We start with a helical minibinder of 75 residues that has no reliably predicted place to sit on its target, the gliding motility lipoprotein GldH from Porphyromonas sp.

The target sequence, possibly a single domain of the protein: MTFLSACQFLGSSATSWTMIEVDAQTFAQGKKISELILVEQGHRSYKIDLLVLHNNDTEQMSAKLDLAVESIQGKEIYHTTVPIVFAEKPGLWQKFGLVSHEVNVRLANPIYIDNPGLYRFSFAQSKAKGIQGITLIGFKLQE

The starting design: SARERRRLAELALKILYRRYPDEKKPSLENLREAIREAIRRSGASRADSLSEEFIEAAALWSGAYTLDEVREAAQ

All structures and effects described here come from computational prediction of the interface, not from measurement. Each variant mutates the binder and is compared with the reference, the best design so far.

Could changing leucine 13 to threonine in helix 1 and lysine 24 to phenylalanine in a loop, neither with a defined partner, cost the binder some of its grip? Yes, the predicted grip loosens, and the starting design remains the reference. The variant has no dependable placement either, so contacts cannot tell us why.

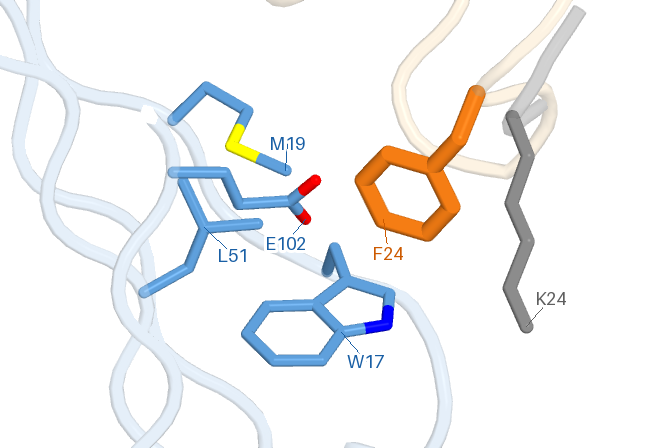
Lysine 24 to phenylalanine, with the old binder overlaid on the new pose, shows the old side chain in gray, the new in orange, and target Trp17, Met19, Leu51 and Glu102 in blue. Throughout, dashed lines are the polar contacts of just the one model drawn; the text goes by what most predictions agree on, which may be fewer bonds.

Are two charge reversals in helix 1, glutamate 10 to lysine and arginine 18 to glutamate, tolerated without loss of affinity? No, predicted affinity is lost, and both are dropped. With neither design clearly docked, we cannot blame a particular charge pair.

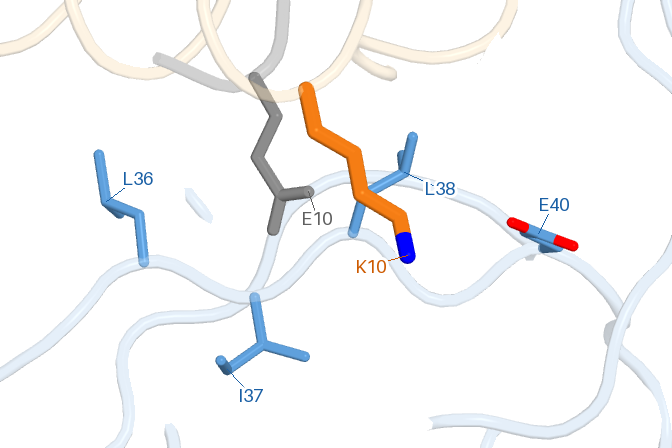
Glutamate 10 to lysine is shown with target Leu36, Ile37, Leu38 and Glu40.

Do arginine 18 to lysine in helix 1 and leucine 60 to isoleucine in helix 4 confer improved recognition of the target? No, modelled recognition worsens. These mutations preserve charge and hydrophobicity, and the still uncertain pose offers no explanation.

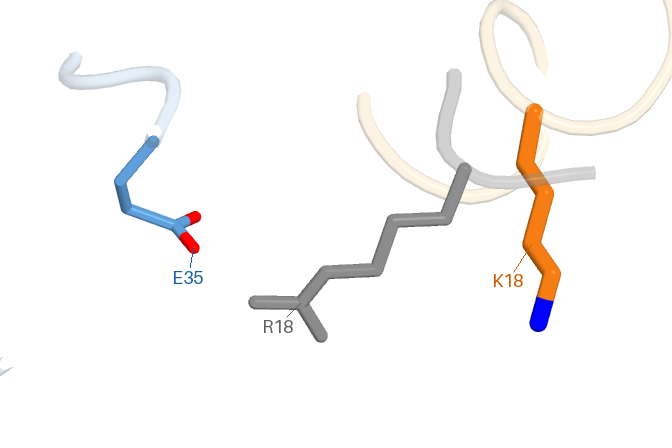
Arginine 18 to lysine is shown with target Glu35.

How would you characterise the effect of lysine 24 to alanine in the loop, together with arginine 40 to serine in helix 2? It is neutral: computed binding is essentially unaltered. Removing two positive charges leaves the binder without a settled site, and we keep the starting design.

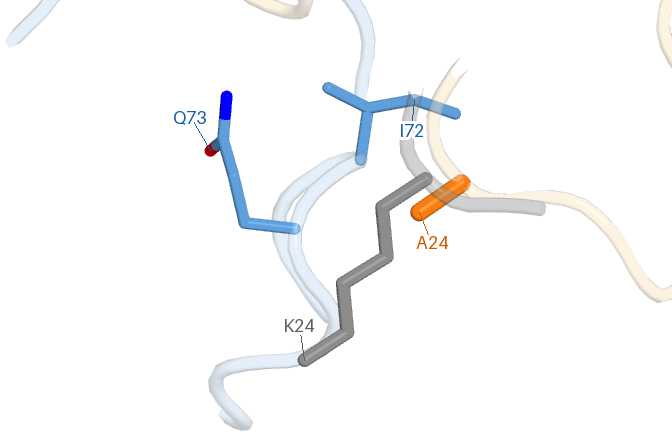
Lysine 24 to alanine is shown with target Ile72 and Gln73.

Is glutamate 23 to alanine in the loop, with leucine 60 to glutamate in helix 4, a neutral change as far as binding goes? No, it is predicted to be highly beneficial, and this variant becomes the reference.

The binder now takes a defined position against the target's strands and neighbouring loops. Its Ala23 grazes target Ile72, while its Glu60 rests against target Pro116. Glutamate may suit this spot because its methylene groups can meet the proline ring while its charged tip stays in water. Alanine may spare the hydrophobic isoleucine a charged neighbour. Since the mutations arrive together, neither can take sole credit.

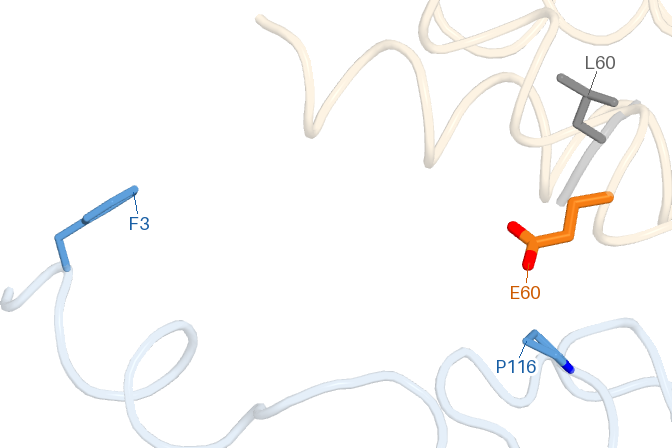
Leucine 60 to glutamate is shown with target Phe3 and Pro116.

In this reference, Tyr17 of helix 1 lies against target Ile72 and makes a backbone hydrogen bond to target Arg120. The backbone of Ser62, in helix 4, bonds to target Gln73. Could tyrosine 17 to asparagine and serine 62 to tyrosine cost the binder some grip? Yes, the predicted grip loosens greatly, and the pose becomes uncertain. Asparagine probably cannot cover the isoleucine as a ring does, and a tyrosine at 62 may crowd the target loop.

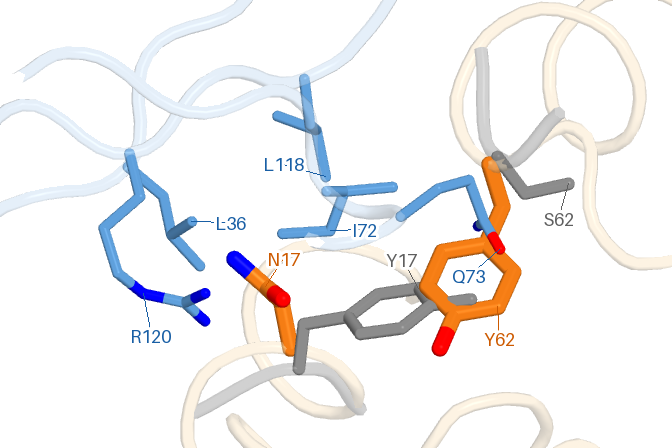
Tyrosine 17 to asparagine and serine 62 to tyrosine are overlaid on the earlier pose, with target Leu36, Ile72, Gln73, Leu118 and Arg120.

The binder's Glu60 meets target Pro116, whereas Leu67 in helix 5 has no lasting partner on the target. Are glutamate 60 to leucine and leucine 67 to glutamate tolerated without loss of affinity? No, much of the predicted affinity is lost, along with the defined pose. Ala23 is still present, which suggests that Glu60 matters, although a charge at 67 could also disturb the binder's own fold.

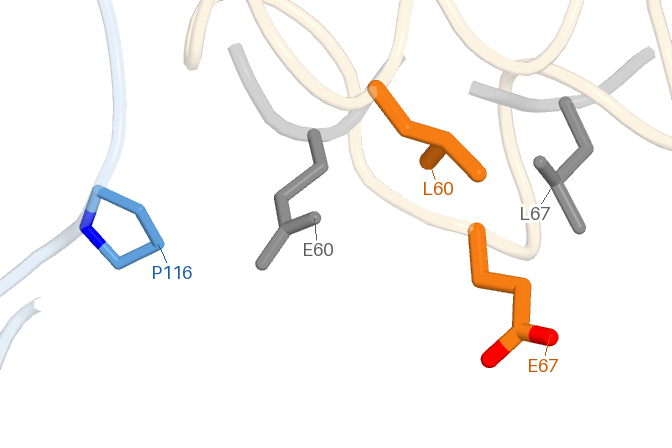
Glutamate 60 to leucine and leucine 67 to glutamate are shown with target Pro116.

Glu10 in helix 1 leans on target Leu38. Does glutamate 10 to tryptophan, with glutamate 60 to serine beside target Pro116, improve recognition? No, modelled recognition worsens sharply.

The tryptophan spreads over target Leu36, Ile37, Leu38 and Leu118, but the serine makes no lasting contact, and the binder shifts. Its Leu11 gains target Phe9, while its Lys14 leaves target Leu118, its Trp61 leaves target Pro116, and its Tyr17 loses the bond to target Arg120. The large ring may win local packing at the expense of the wider fit, and serine may be too short to reach the proline.

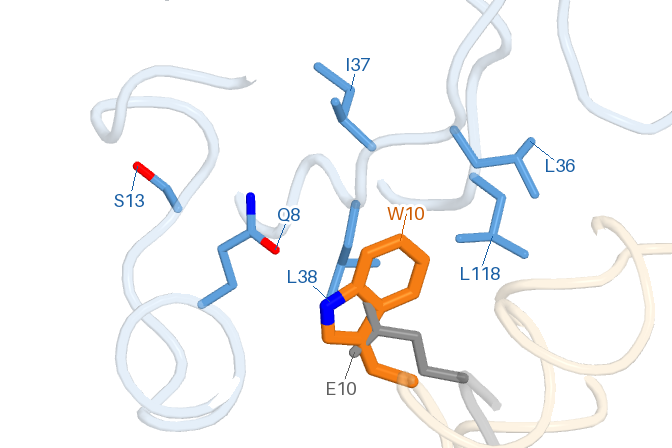
Glutamate 10 to tryptophan is shown with target residues including Leu36, Ile37, Leu38 and Leu118.

In helix 1, Arg6 brushes target Glu40 and Leu13 nestles against target Leu118. What is the effect on binding of arginine 6 to proline and leucine 13 to alanine? It is very unfavourable: predicted binding suffers, and no clear placement survives. Proline may distort the helix, while alanine probably gives up the hydrophobic contact between the two leucines.

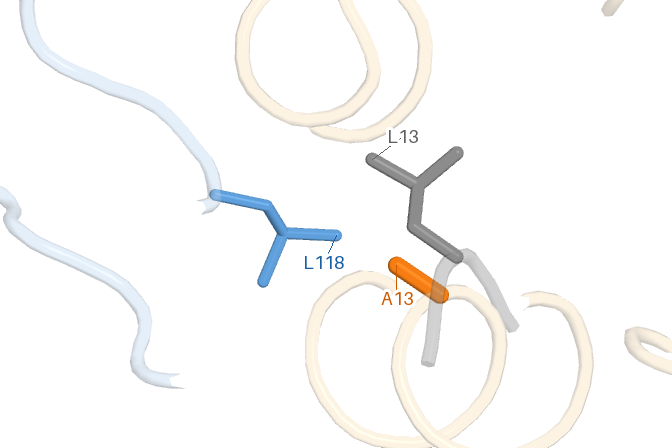
Leucine 13 to alanine is shown with target Leu118.

The binder's Ser62 bonds through its backbone to target Gln73, which the following loop residue, Gly63, only skims. Is serine 62 to alanine, with glycine 63 to aspartate, a neutral change? No, it is computed to be strongly detrimental, and the binder has no definite seat. Alanine could in principle keep a backbone bond, so the cause may be local shape: glycine at a helix end permits turns that other residues make less easily.

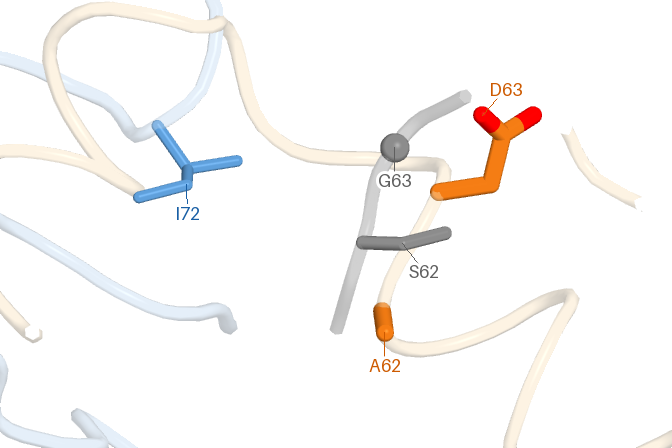
Serine 62 to alanine and glycine 63 to aspartate are overlaid on the earlier pose, with target Ile72.

Neither Arg3 in helix 1 nor Glu56 in helix 4 touches the target consistently. Could arginine 3 to glutamate and glutamate 56 to arginine cost the binder some grip? No, the predicted grip tightens, and both mutations pass into the reference.

The new side chains have no regular target partners either, but the binder's Arg7 gains a salt bridge with target Glu40. Glu3 sits one helical turn from Arg7 and may help position it or steady this arginine-rich stretch. The share due to Arg56 cannot be separated out.

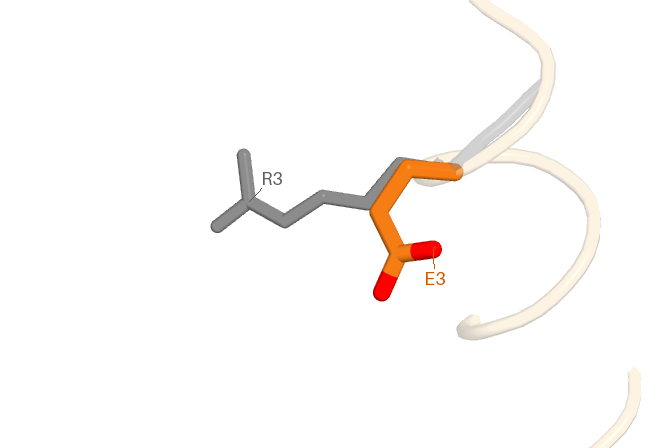
Arginine 3 to glutamate is shown with the old binder overlaid on the new pose and no target residue near enough to draw.

Ala2 in helix 1 and Arg40 in helix 2 also lack lasting target contacts. Are alanine 2 to proline and arginine 40 to serine tolerated without loss of affinity? Yes, with predicted affinity about unchanged, though neither is carried forward. Both new residues stay off the interface, and proline is generally easy to accommodate at the very start of a helix.

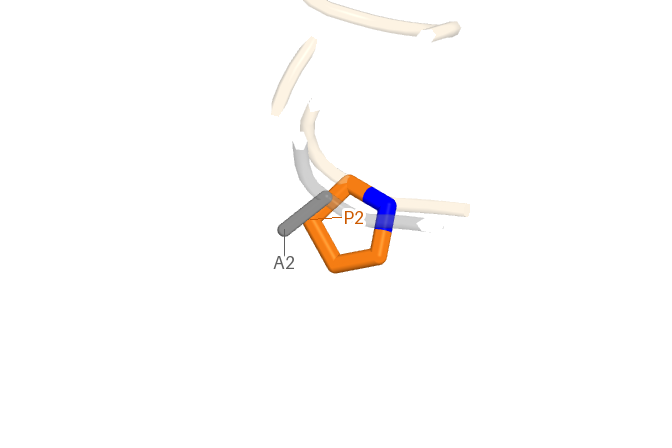
Alanine 2 to proline is shown with no target residue near enough to draw.

The binder's Arg7 pairs with target Glu40, and its Lys24 lies along target Gln73, bonding to it through the backbone. Do arginine 7 to lysine and lysine 24 to arginine confer improved recognition? No, modelled recognition worsens. Arg24 keeps the old contacts and adds a hydrogen bond to the backbone of target Gln73, but Lys7 loses the salt bridge. That loss probably outweighs the gain, as lysine lacks arginine's reach and its broad, forked tip.

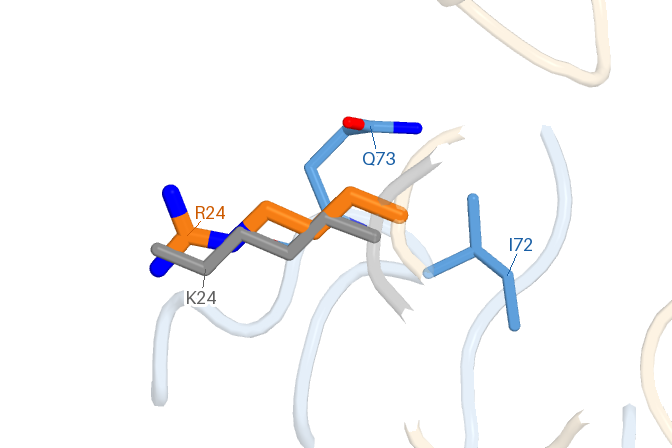
Lysine 24 to arginine is shown with target Ile72 and Gln73.

The binder's Glu60 sits on target Pro116, and its loop residue Ala64 lightly contacts target Gln73. How would you characterise glutamate 60 to leucine with alanine 64 to valine? It is unfavourable: computed binding suffers badly, and the docking is no longer dependable. Leucine at 60 again accompanies a lost pose, though the branched valine may also strain the loop.

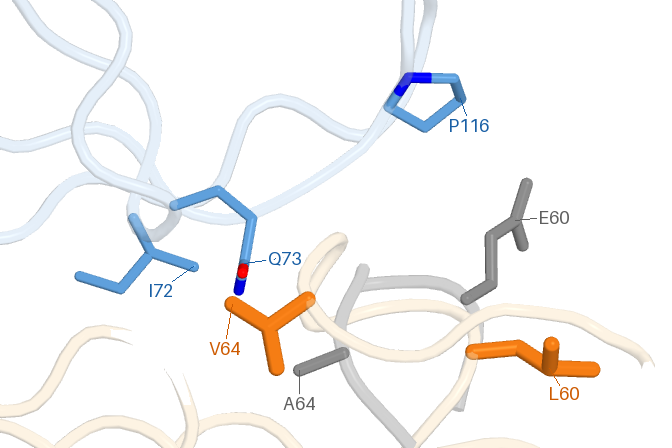
Glutamate 60 to leucine and alanine 64 to valine are overlaid on the earlier pose, with target Ile72, Gln73 and Pro116.

Along helix 1, Glu10 meets target Leu38 and Tyr17 covers target Ile72. Is glutamate 10 to phenylalanine, with tyrosine 17 to histidine, neutral for binding? No, it is predicted to be severely detrimental.

The phenylalanine contacts target Ile37, Leu38 and Leu118, and the histidine still reaches target Ile72, but the binder moves. Its Lys14 trades target Leu118 for a salt bridge with target Glu35, its Arg7 loses target Glu40, and its Pro21 loses a backbone hydrogen bond to target Arg120. As with tryptophan, a ring at 10 may pull the helix out of register, although the smaller residue at 17 could contribute.

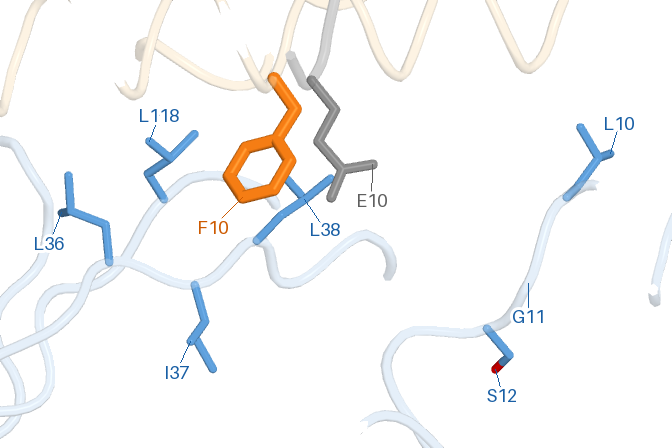
Glutamate 10 to phenylalanine is shown with target residues including Leu36, Ile37, Leu38 and Leu118.

The binder's Leu13 and Glu60 rest on target Leu118 and Pro116, respectively. Could leucine 13 to lysine and glutamate 60 to glutamine cost some grip? Yes, the modelled grip loosens drastically, leaving no trustworthy pose. A charge placed against the target leucine is a plausible cause, but the loss of negative charge at 60 may matter too.

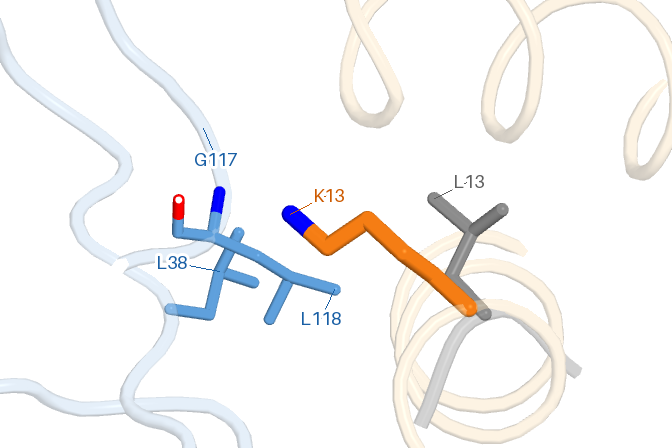
Leucine 13 to lysine is overlaid on the earlier pose, with target Leu38, Gly117 and Leu118.

The backbone of Pro21, in a binder loop, bonds to target Arg120. Trp61 in helix 4 contacts target Leu38, Glu40, Pro116 and Gly117, and shares a backbone-to-backbone hydrogen bond with target Leu118. Are proline 21 to tryptophan and tryptophan 61 to phenylalanine tolerated without loss of affinity? No, predicted affinity falls.

The new Trp21 lies across target Leu36, Glu70, Ser71, Ile72, Tyr119 and Arg120. Phe61 keeps the backbone bond but packs only against target Leu38, and the binder's Lys24 and Ser62 both let go of target Gln73. The smaller ring probably underfills its site, while the bulk at 21 may displace the loop.

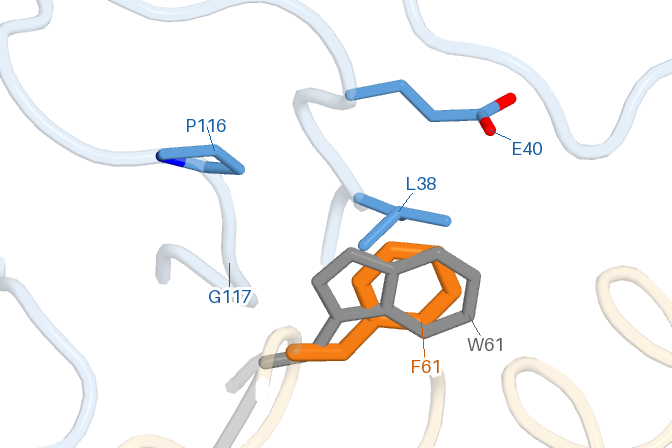
Tryptophan 61 to phenylalanine is shown with target Leu38, Glu40, Pro116 and Gly117.

Do glutamate 10 to isoleucine and glutamate 60 to leucine, at the contacts with target Leu38 and Pro116, confer improved recognition? No, computed recognition is far worse, and the binder's position becomes unclear. Hydrophobic partners apparently do not guarantee a preference for hydrophobic replacements, though this pair cannot tell us what isoleucine does alone.

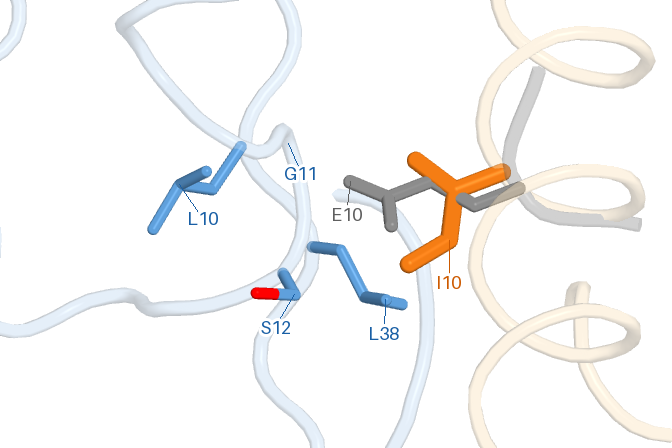
Glutamate 10 to isoleucine is overlaid on the earlier pose, with target Leu10, Gly11, Ser12 and Leu38.

The best design overall therefore carries arginine 3 to glutamate, glutamate 23 to alanine, glutamate 56 to arginine and leucine 60 to glutamate. It has a confidently modelled interface and is predicted to bind far better than the starting design.

Its sequence: SAEERRRLAELALKILYRRYPDAKKPSLENLREAIREAIRRSGASRADSLSEEFIRAAAEWSGAYTLDEVREAAQ

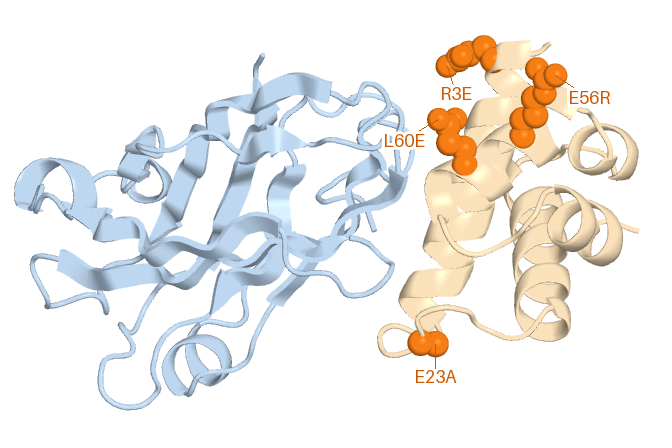
The whole final complex has the target in pale blue and the binder in pale orange, with side chains that differ from the start as orange spheres.

So what does this target want from a binder? The predictions favour a helix laid across its exposed hydrophobic residues, with an aliphatic Leu13 on target Leu118, the long stem of Lys14 on target Leu36 and Leu118, Glu10 on target Leu38, and an aromatic Tyr17 on target Ile72. Arginines meet the acidic edges, with the binder's Arg6 and Arg7 pairing with target Glu40 and its Arg18 with target Glu35. Charges outside the interface, as at positions 3 and 56, may help indirectly.

In helix 4, the predictions favour glutamate at 60 against target Pro116 and a full-sized tryptophan at 61, spanning target Leu38, Glu40, Pro116 and Gly117. Every variant that gives up Glu60 fares far worse, although each carries a second mutation. Backbone shape appears to count as well, since the binder's main chain bonds from Pro21 to target Arg120, from Trp61 to target Leu118, and from Lys24 and Ser62 to target Gln73.

With the same caution about paired mutations, the predictions argue against aromatic bulk at 10, a small or charged residue at 13, proline at 6, lysine at 7, smaller side chains at 17 and 61, and larger ones at 62 to 64. They favour keeping the whole arrangement intact over adding contacts at any one position.